Target, the tRNA(fMet)-specific endonuclease VapC from Flavobacterium: MNGNSIVLDTNIILYLLNGDEQLSAILSGMELFVSVISEIELLGYNGIGEDDKLKIKFFLSECSIISLDNEVKELSIKIKQKFKVKTPDAIIASTAIFFNLPLITADKGFEKISDLDLMIYQV

Starting nanobody, numbered sequentially along the chain: QVQLQESGGGLVQAGGSLRLSCAVSGILVDKNQMYWYRQAPGKQRELVAIINPRGDTAYADSAKGRFTISRDNTKNTVYLQMDNLKPEDTAVYYCNAVSDGRSYWGQGTQVTVSS

A model of the two together, with the target as the first chain:
């Protein structure tokens, strides 16, 4: 499993929506997974306009959205206990770990989570 | 350099149809996400339609069911077919693309729908 599947963090989605051609090429042909936490962060932003909602919903409709089920929740609790990370980051990392998928992000703060298969995208 | 040029606007009676064209150079319409926007007098510019490289489309609620975005890859051109036009559709229509963090706009084409 997982040869062509990857979890995107929230900022990676924003870079793609802003036309990052290099990132688009890296992800071309892959199955894109997104935690429901990233969906909430993107669509729940205070002051979000209708145009941005349409763009984000359109992008997300082409991804697999992963809910916060009991197993990801329990792993997130363990990750927070071990690594002193904020709750959203723990859930995103735990989603990737539980499904045995790499996580692509520009946030080096994920590097401390040793169980995580991490791809750092430099912007 | 990326250039976008809209055409096909004009005056039409309510219930009529128009087809807008956007001729594109400097980027490929089948490799970039393409957009139509519009701006009515005194209003903010609003997104109308999206087409992505795979050919999938999305529409604002005001356009759904009446407008169709499409493209011709050999002519590197994006279209907006507008049917059952209403006076509320009166606006300047703009073609748009975003590439490498930069937004590119055409000059716009005026659509005027009379009652």
């Amino acid at each position: 499993m997982n040869g062509n599947s990857i979890v995107l963090d929230t900022n990676i989605i924003l870079y793609l929506l802003n036309g990052d051609e290099q990132l688009s090429a890296i992800l071309s042909g892959m199955e894109l997974f997104v935690s429901v936490i990233s969906e909430i962060e993107l669509l729940g932003y205070n002051g979000i306009g209708e145009d941005d909602k349409l763009k984000i919903k359109f992008f997300l409709s082409e991804c697999s959205i992963i809910s916060l089920d009991n197993e990801v929740k329990e792993l997130s609790i363990k990750i927070k206990q071990k690594f002193k990370v904020k709750t959203p980051d723990a859930i995103i990392a735990s989603t990737a770990i539980f499904f045995n998928l790499p996580l692509i992000t520009a946030d080096k703060g994920f590097e401390k989570i040793s169980d995580l298969d991490l791809m750092i995208y430099q912007v | 350099q990326v250039q976008l040029q809209e055409s096909g606007g004009g005056l039409v009676q309510a219930g009529g149809s128009l087809r807008l064209s956007c001729a594109v150079s400097g980027i490929l319409v089948d490799k970039n996400q393409m957009y139509w926007y519009r701006q009515a007098p005194g209003k903010q510019r609003e997104l109308v339609a999206i087409i992505n490289p795979r050919g999938d489309t999305a529409y604002a609620d005001s356009a759904k069911g009446r407008f169709t975005i499409s493209r011709d890859n050999t002519k590197n051109t994006v279209y907006l077919q507008m049917d059952n036009l209403k006076p509320e559709d009166t606006a300047v229509y703009y073609c748009n693309a975003v590439s490498d963090g930069r937004s590119y706009w055409g000059q716009g084409t005026q659509v005027t729908v009379s009652s």

The site on the target has two parts. A helical face presents D51, L54, K55, F58 and E62, mainly to the binder's CDR2 and framework. A stretch from L17 to E21, with G19 and D20 in a loop, meets CDR3. All structures and binding effects here come from computation, and none has been measured.

## Trial 1: I50R and S99H

Honestly, the I50R/S99H mutant looks like a large step backward in predicted binding. In the starting design, CDR2 residue I50 rests against the target's L54, K55 and F58, while S99 in CDR3 hydrogen bonds to the target's E21. The variant cannot be placed reliably, so its contacts are unknown. Arginine may suit a largely nonpolar patch beside a lysine poorly, but either edit could be responsible.

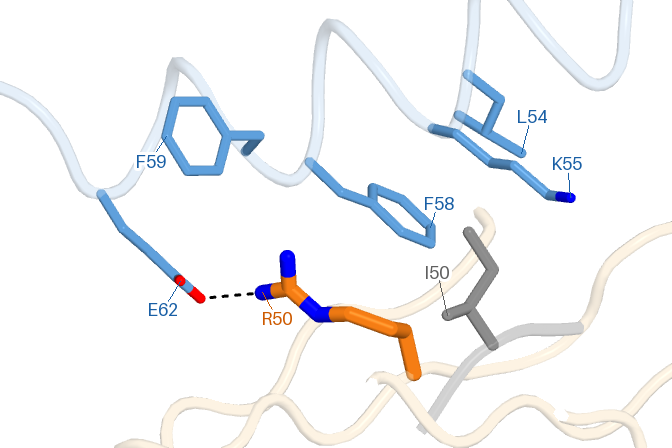
I50R with target residues L54, K55, F58, F59 and E62; in the close-ups, the old side chain is gray, the new one orange and the target blue. Here and below, any dashes link polar atoms that lie close in one sampled model; the text counts only contacts that most of the models share.

## Trial 2: Y59W and D100T

Assuming the binder acquires Y59W and D100T, the complex is predicted to be far less stable. Y59 in CDR2 only grazes the target's L54, whereas D100 in CDR3 hydrogen bonds to the backbone of the target's G19 and E21. No dependable binding mode emerges. The bulkier ring or the branched threonine could be at fault, and the starting design stays.

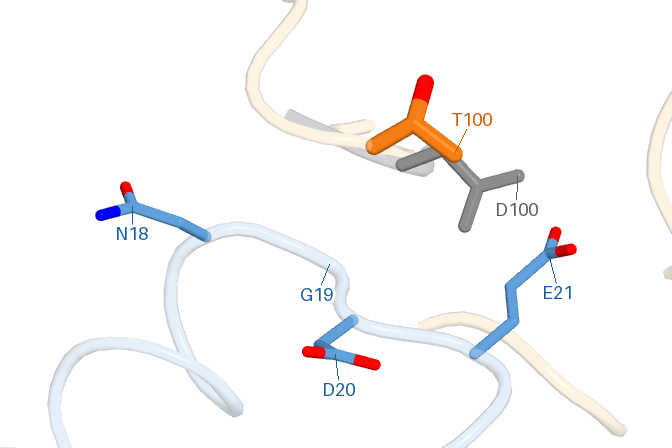
D100T with target residues N18, G19, D20 and E21.

## Trial 3: N32H and D100N

The variant with N32H and D100N shows a predicted affinity gain. In CDR1, N32 hardly reaches the target's E21, but H32 lies against it and forms a hydrogen bond. N100 keeps the aspartate's hydrogen bonds to the backbone of G19 and E21 without holding a negative charge next to that glutamate. Both changes plausibly help, though their shares cannot be separated. The pair is carried forward as the running best.

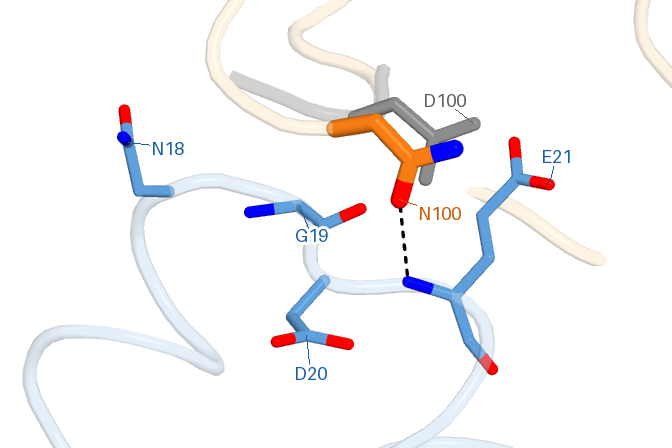
D100N with target residues N18, G19, D20 and E21.

## Trial 4: I50G

Note that I50G is expected to weaken the complex greatly. Glycine removes the side chain that spans the target's L54, K55 and F58, and the model no longer settles on a position for the binder. This single edit suggests that the nonpolar bulk of I50 is central to the interface.

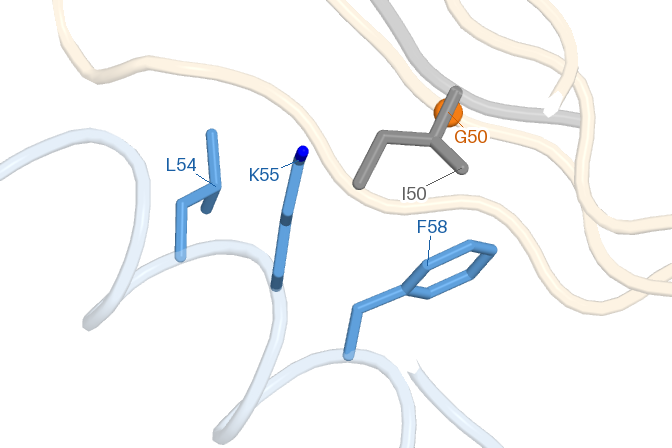
I50G with target residues L54, K55 and F58.

## Trial 5: Y35Q and S99A

Versus the running best, the design with Y35Q and S99A is predicted to bind far worse. Glutamine replaces a CDR1 ring that lies against the target's K55, and alanine lacks the hydroxyl with which S99 bonds to the target's E21. The resulting complex is too uncertain to read, and the loss cannot be assigned to one edit.

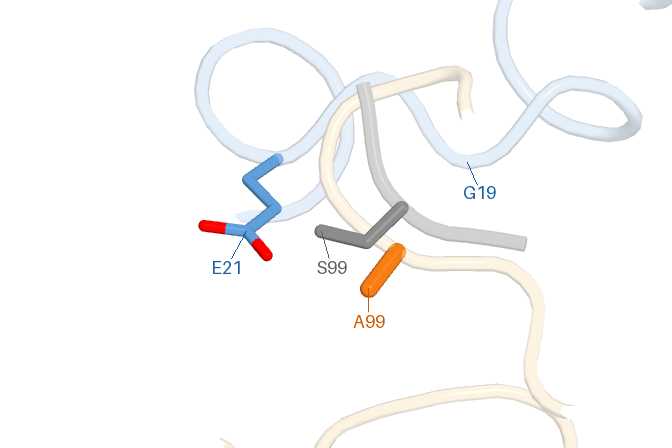
S99A, with the variant laid onto the earlier design's pose, beside target residues G19 and E21.

## Trial 6: T57I

T57I is likely to be very detrimental to binding, relative to the running best. Threonine and isoleucine at this CDR2 position both make only glancing contact with the target's F58, so the contacts do not explain the drop.

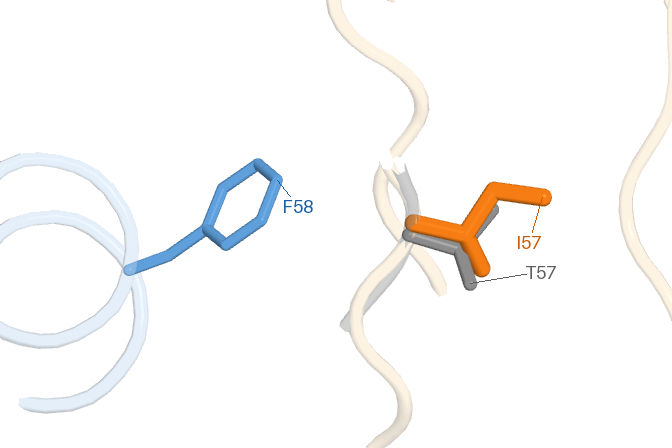
T57I with target residue F58.

## Trial 7: V98T and N100Y

In the prediction, the V98T/N100Y mutant looks like a major setback. Both edits fall in CDR3, where V98 leans on the target's N18 and N100 bonds to the backbone of G19 and E21. No trustworthy arrangement is found for the variant. Threonine makes a nonpolar contact more polar, and tyrosine may be too large for the space by the target's loop, but neither is tested alone.

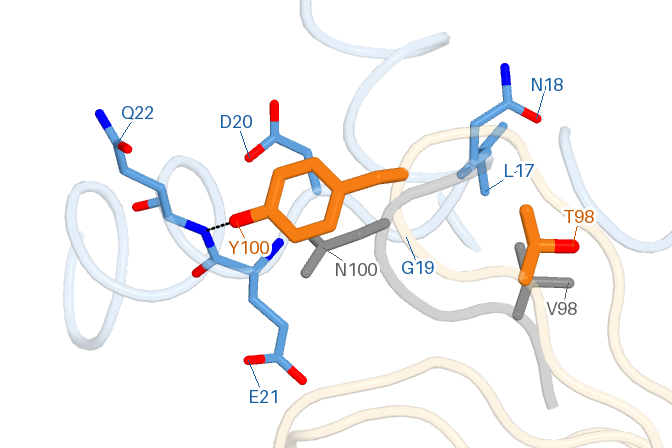
N100Y and V98T with target residues L17, N18, G19, D20, E21 and Q22.

## Trial 8: D56W

With D56W in the binder, the modelled complex becomes much less stable. In the running best, CDR2 residue D56 touches the target's F58 and E62, bringing two negative charges close together. Tryptophan removes that pairing, yet the binder cannot be placed with any certainty. The large ring may simply not fit here.

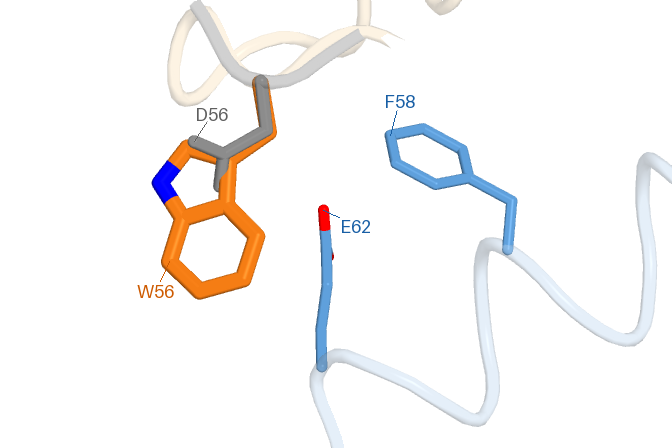
D56W with target residues F58 and E62.

## Trial 9: N100Q

Variant N100Q gives a predicted loss of affinity. Glutamine keeps the backbone hydrogen bond with the target's G19 and still lies against E21, but it bonds to E21's side chain where asparagine bonds to its backbone. The extra methylene probably carries the amide past its better partner, so N100 stays.

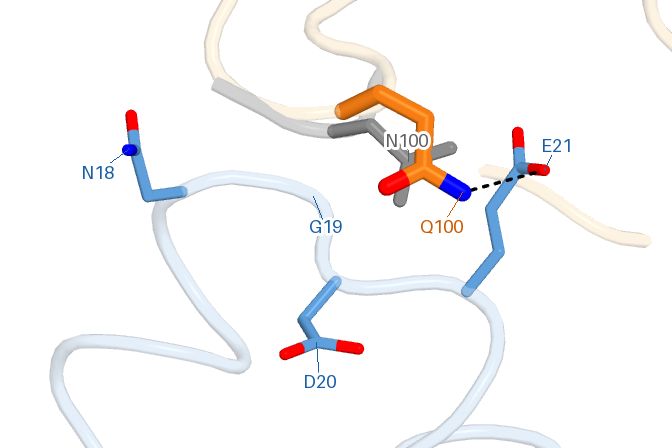
N100Q with target residues N18, G19, D20 and E21.

## Trial 10: N52R

N52R is expected to weaken the complex severely. In the running best, CDR2 residue N52 sits against the target's F58 and hydrogen bonds to E62. Arginine could in principle pair with that glutamate, but the variant has no credible docked position. A compact polar side chain may fit where a long one cannot, whatever its charge.

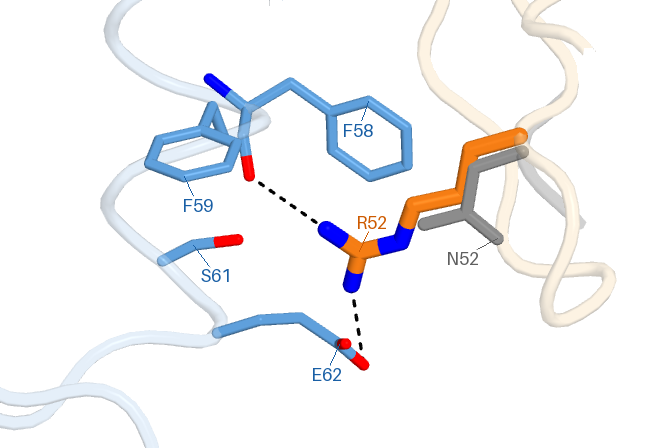
N52R with target residues F58, F59, S61 and E62.

## Trial 11: S99K

Compared with the running best, S99K binds better in the prediction. The serine's hydrogen bond to the target's E21 gives way to a lysine lying against that residue, and the binder's N100 gains a hydrogen bond to E21. No salt bridge appears, although a positive charge near the glutamate may help. The serine hydroxyl is evidently dispensable when lysine takes its place. S99K joins the running best.

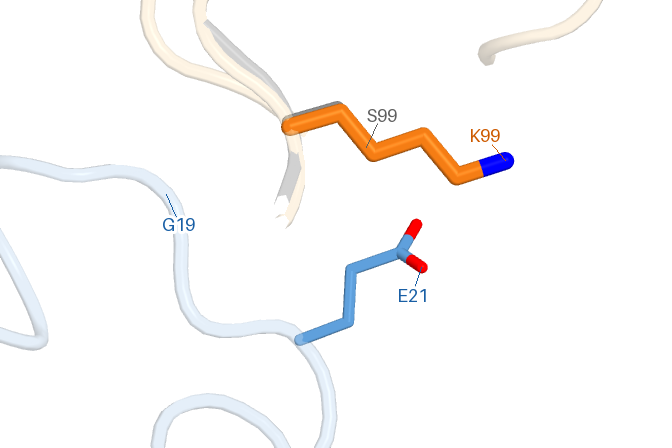
S99K with target residues G19 and E21.

## Trial 12: Y59F

Relative to the running best, Y59F is likely neutral for predicted binding. Either ring just brushes the target's L54, so the tyrosine hydroxyl seems to contribute little. Y59 is kept.

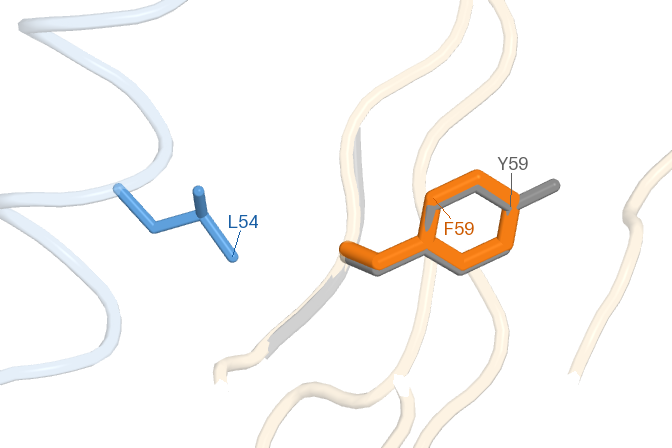
Y59F with target residue L54.

## Trial 13: Y35V

Honestly, the Y35V mutant looks far worse in the model. Valine cannot reach as far as the tyrosine ring that lies along the target's K55, and the binder's placement becomes unreliable. The ring therefore seems important, which would also fit the result for Y35Q with S99A.

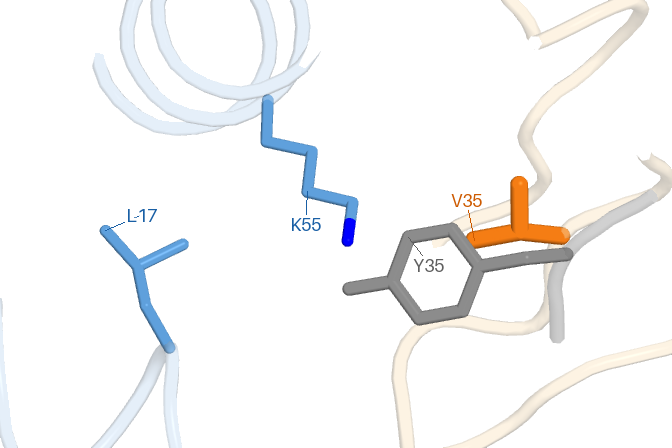
Y35V with target residues L17 and K55.

## Trial 14: D56N

If the binder takes on D56N, the complex is predicted to be more stable. Asparagine keeps the contacts with the target's F58 and E62 and replaces the like-charge pairing with a hydrogen bond to E62. Read alongside D56W, this suggests that removing the charge pays when the side chain stays small and polar. D56N is carried forward.

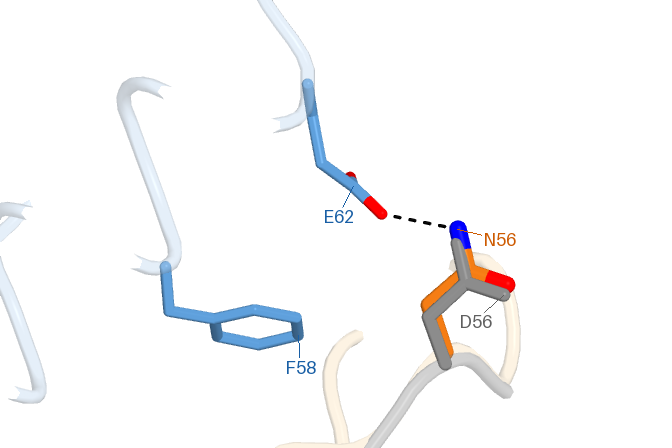
D56N with target residues F58 and E62.

## Trial 15: G101S

Variant G101S leaves predicted affinity about level. This CDR3 position hydrogen bonds to the target's N18 backbone to backbone, and serine preserves that bond without adding a contact. The running best is unchanged.

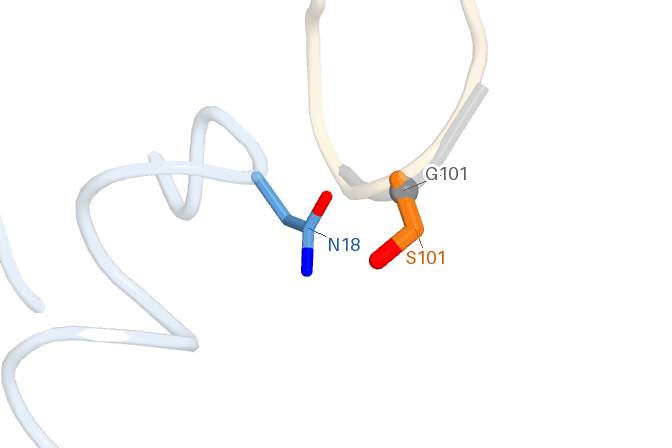
G101S with target residue N18.

## Trial 16: G101N

G101N is expected to leave the complex about as strong as before. The same main-chain bond to the target's N18 persists, which probably explains why glycine, serine and asparagine all serve. G101 is retained.

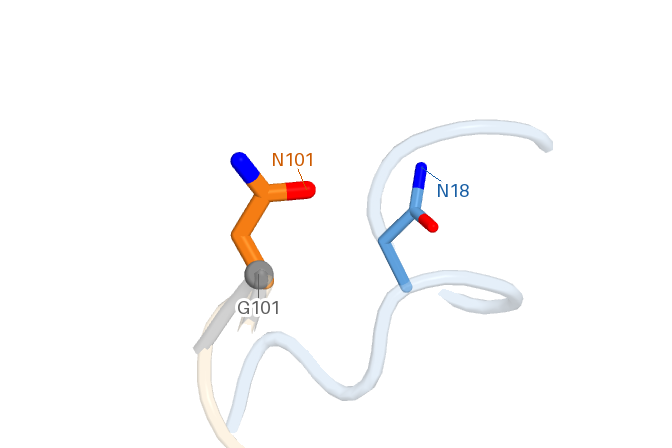
G101N with target residue N18.

## Trial 17: T57K

Versus the running best, T57K is predicted to bind about equally well, and it is not adopted. Like threonine, lysine only skims the target's F58. Given the T57I result, a polar side chain may suit this position, but the contacts offer no explanation for the difference.

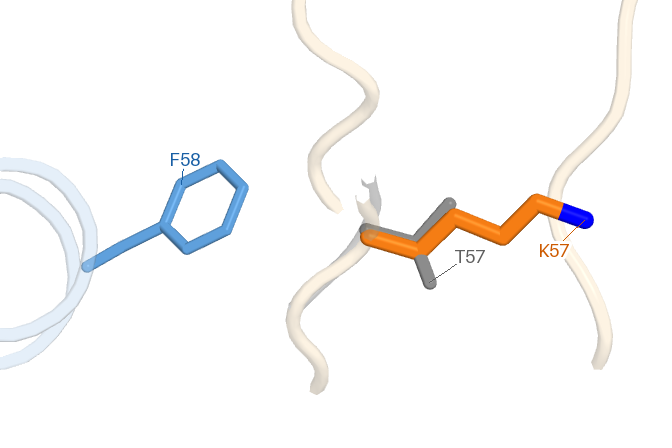
T57K with target residue F58.

## The overall best and what the target wants

The overall best carries N32H, D56N, S99K and D100N. It is predicted to bind far better than the starting design, and its interface is modelled with confidence.

Final sequence: QVQLQESGGGLVQAGGSLRLSCAVSGILVDKHQMYWYRQAPGKQRELVAIINPRGNTAYADSAKGRFTISRDNTKNTVYLQMDNLKPEDTAVYYCNAVKNGRSYWGQGTQVTVSS

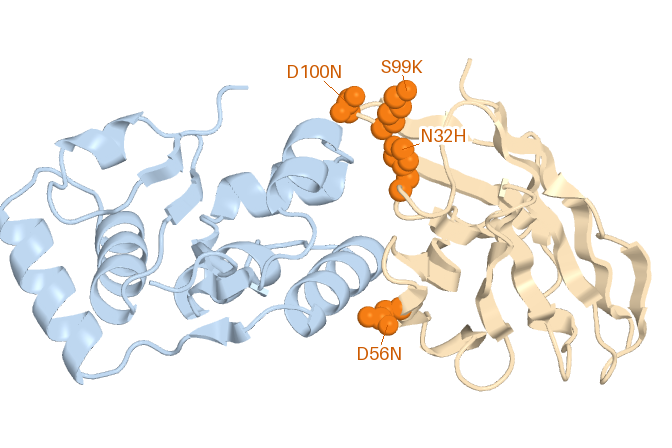
The whole final complex, with the target pale blue, the binder pale orange and the side chains that differ from the start as orange spheres.

On the helical face, the predictions favor keeping the binder's nonpolar I50 against the target's L54, K55 and F58, and its aromatic Y35 along K55. Binder residues Y37, L47 and A58 also contact this face but are untested. Next to the target's F58 and E62, small neutral amides are favored at binder positions 52 and 56, where both hydrogen bond to the glutamate.

Around the target's E21, the predictions favor K99 and the jointly introduced H32 and N100, with asparagine preferred to the longer glutamine. The binder's V98 touches the target's N18, and main-chain bonds from positions 100 and 101 hold G19 and N18. Position 101 tolerates serine or asparagine, 59 phenylalanine and 57 lysine, all without predicted gain.

The predictions argue against shrinking binder residues 35 or 50, putting arginine at 52, tryptophan at 56 or isoleucine at 57, and leaving an acidic side chain beside the target's E62 or, probably, E21.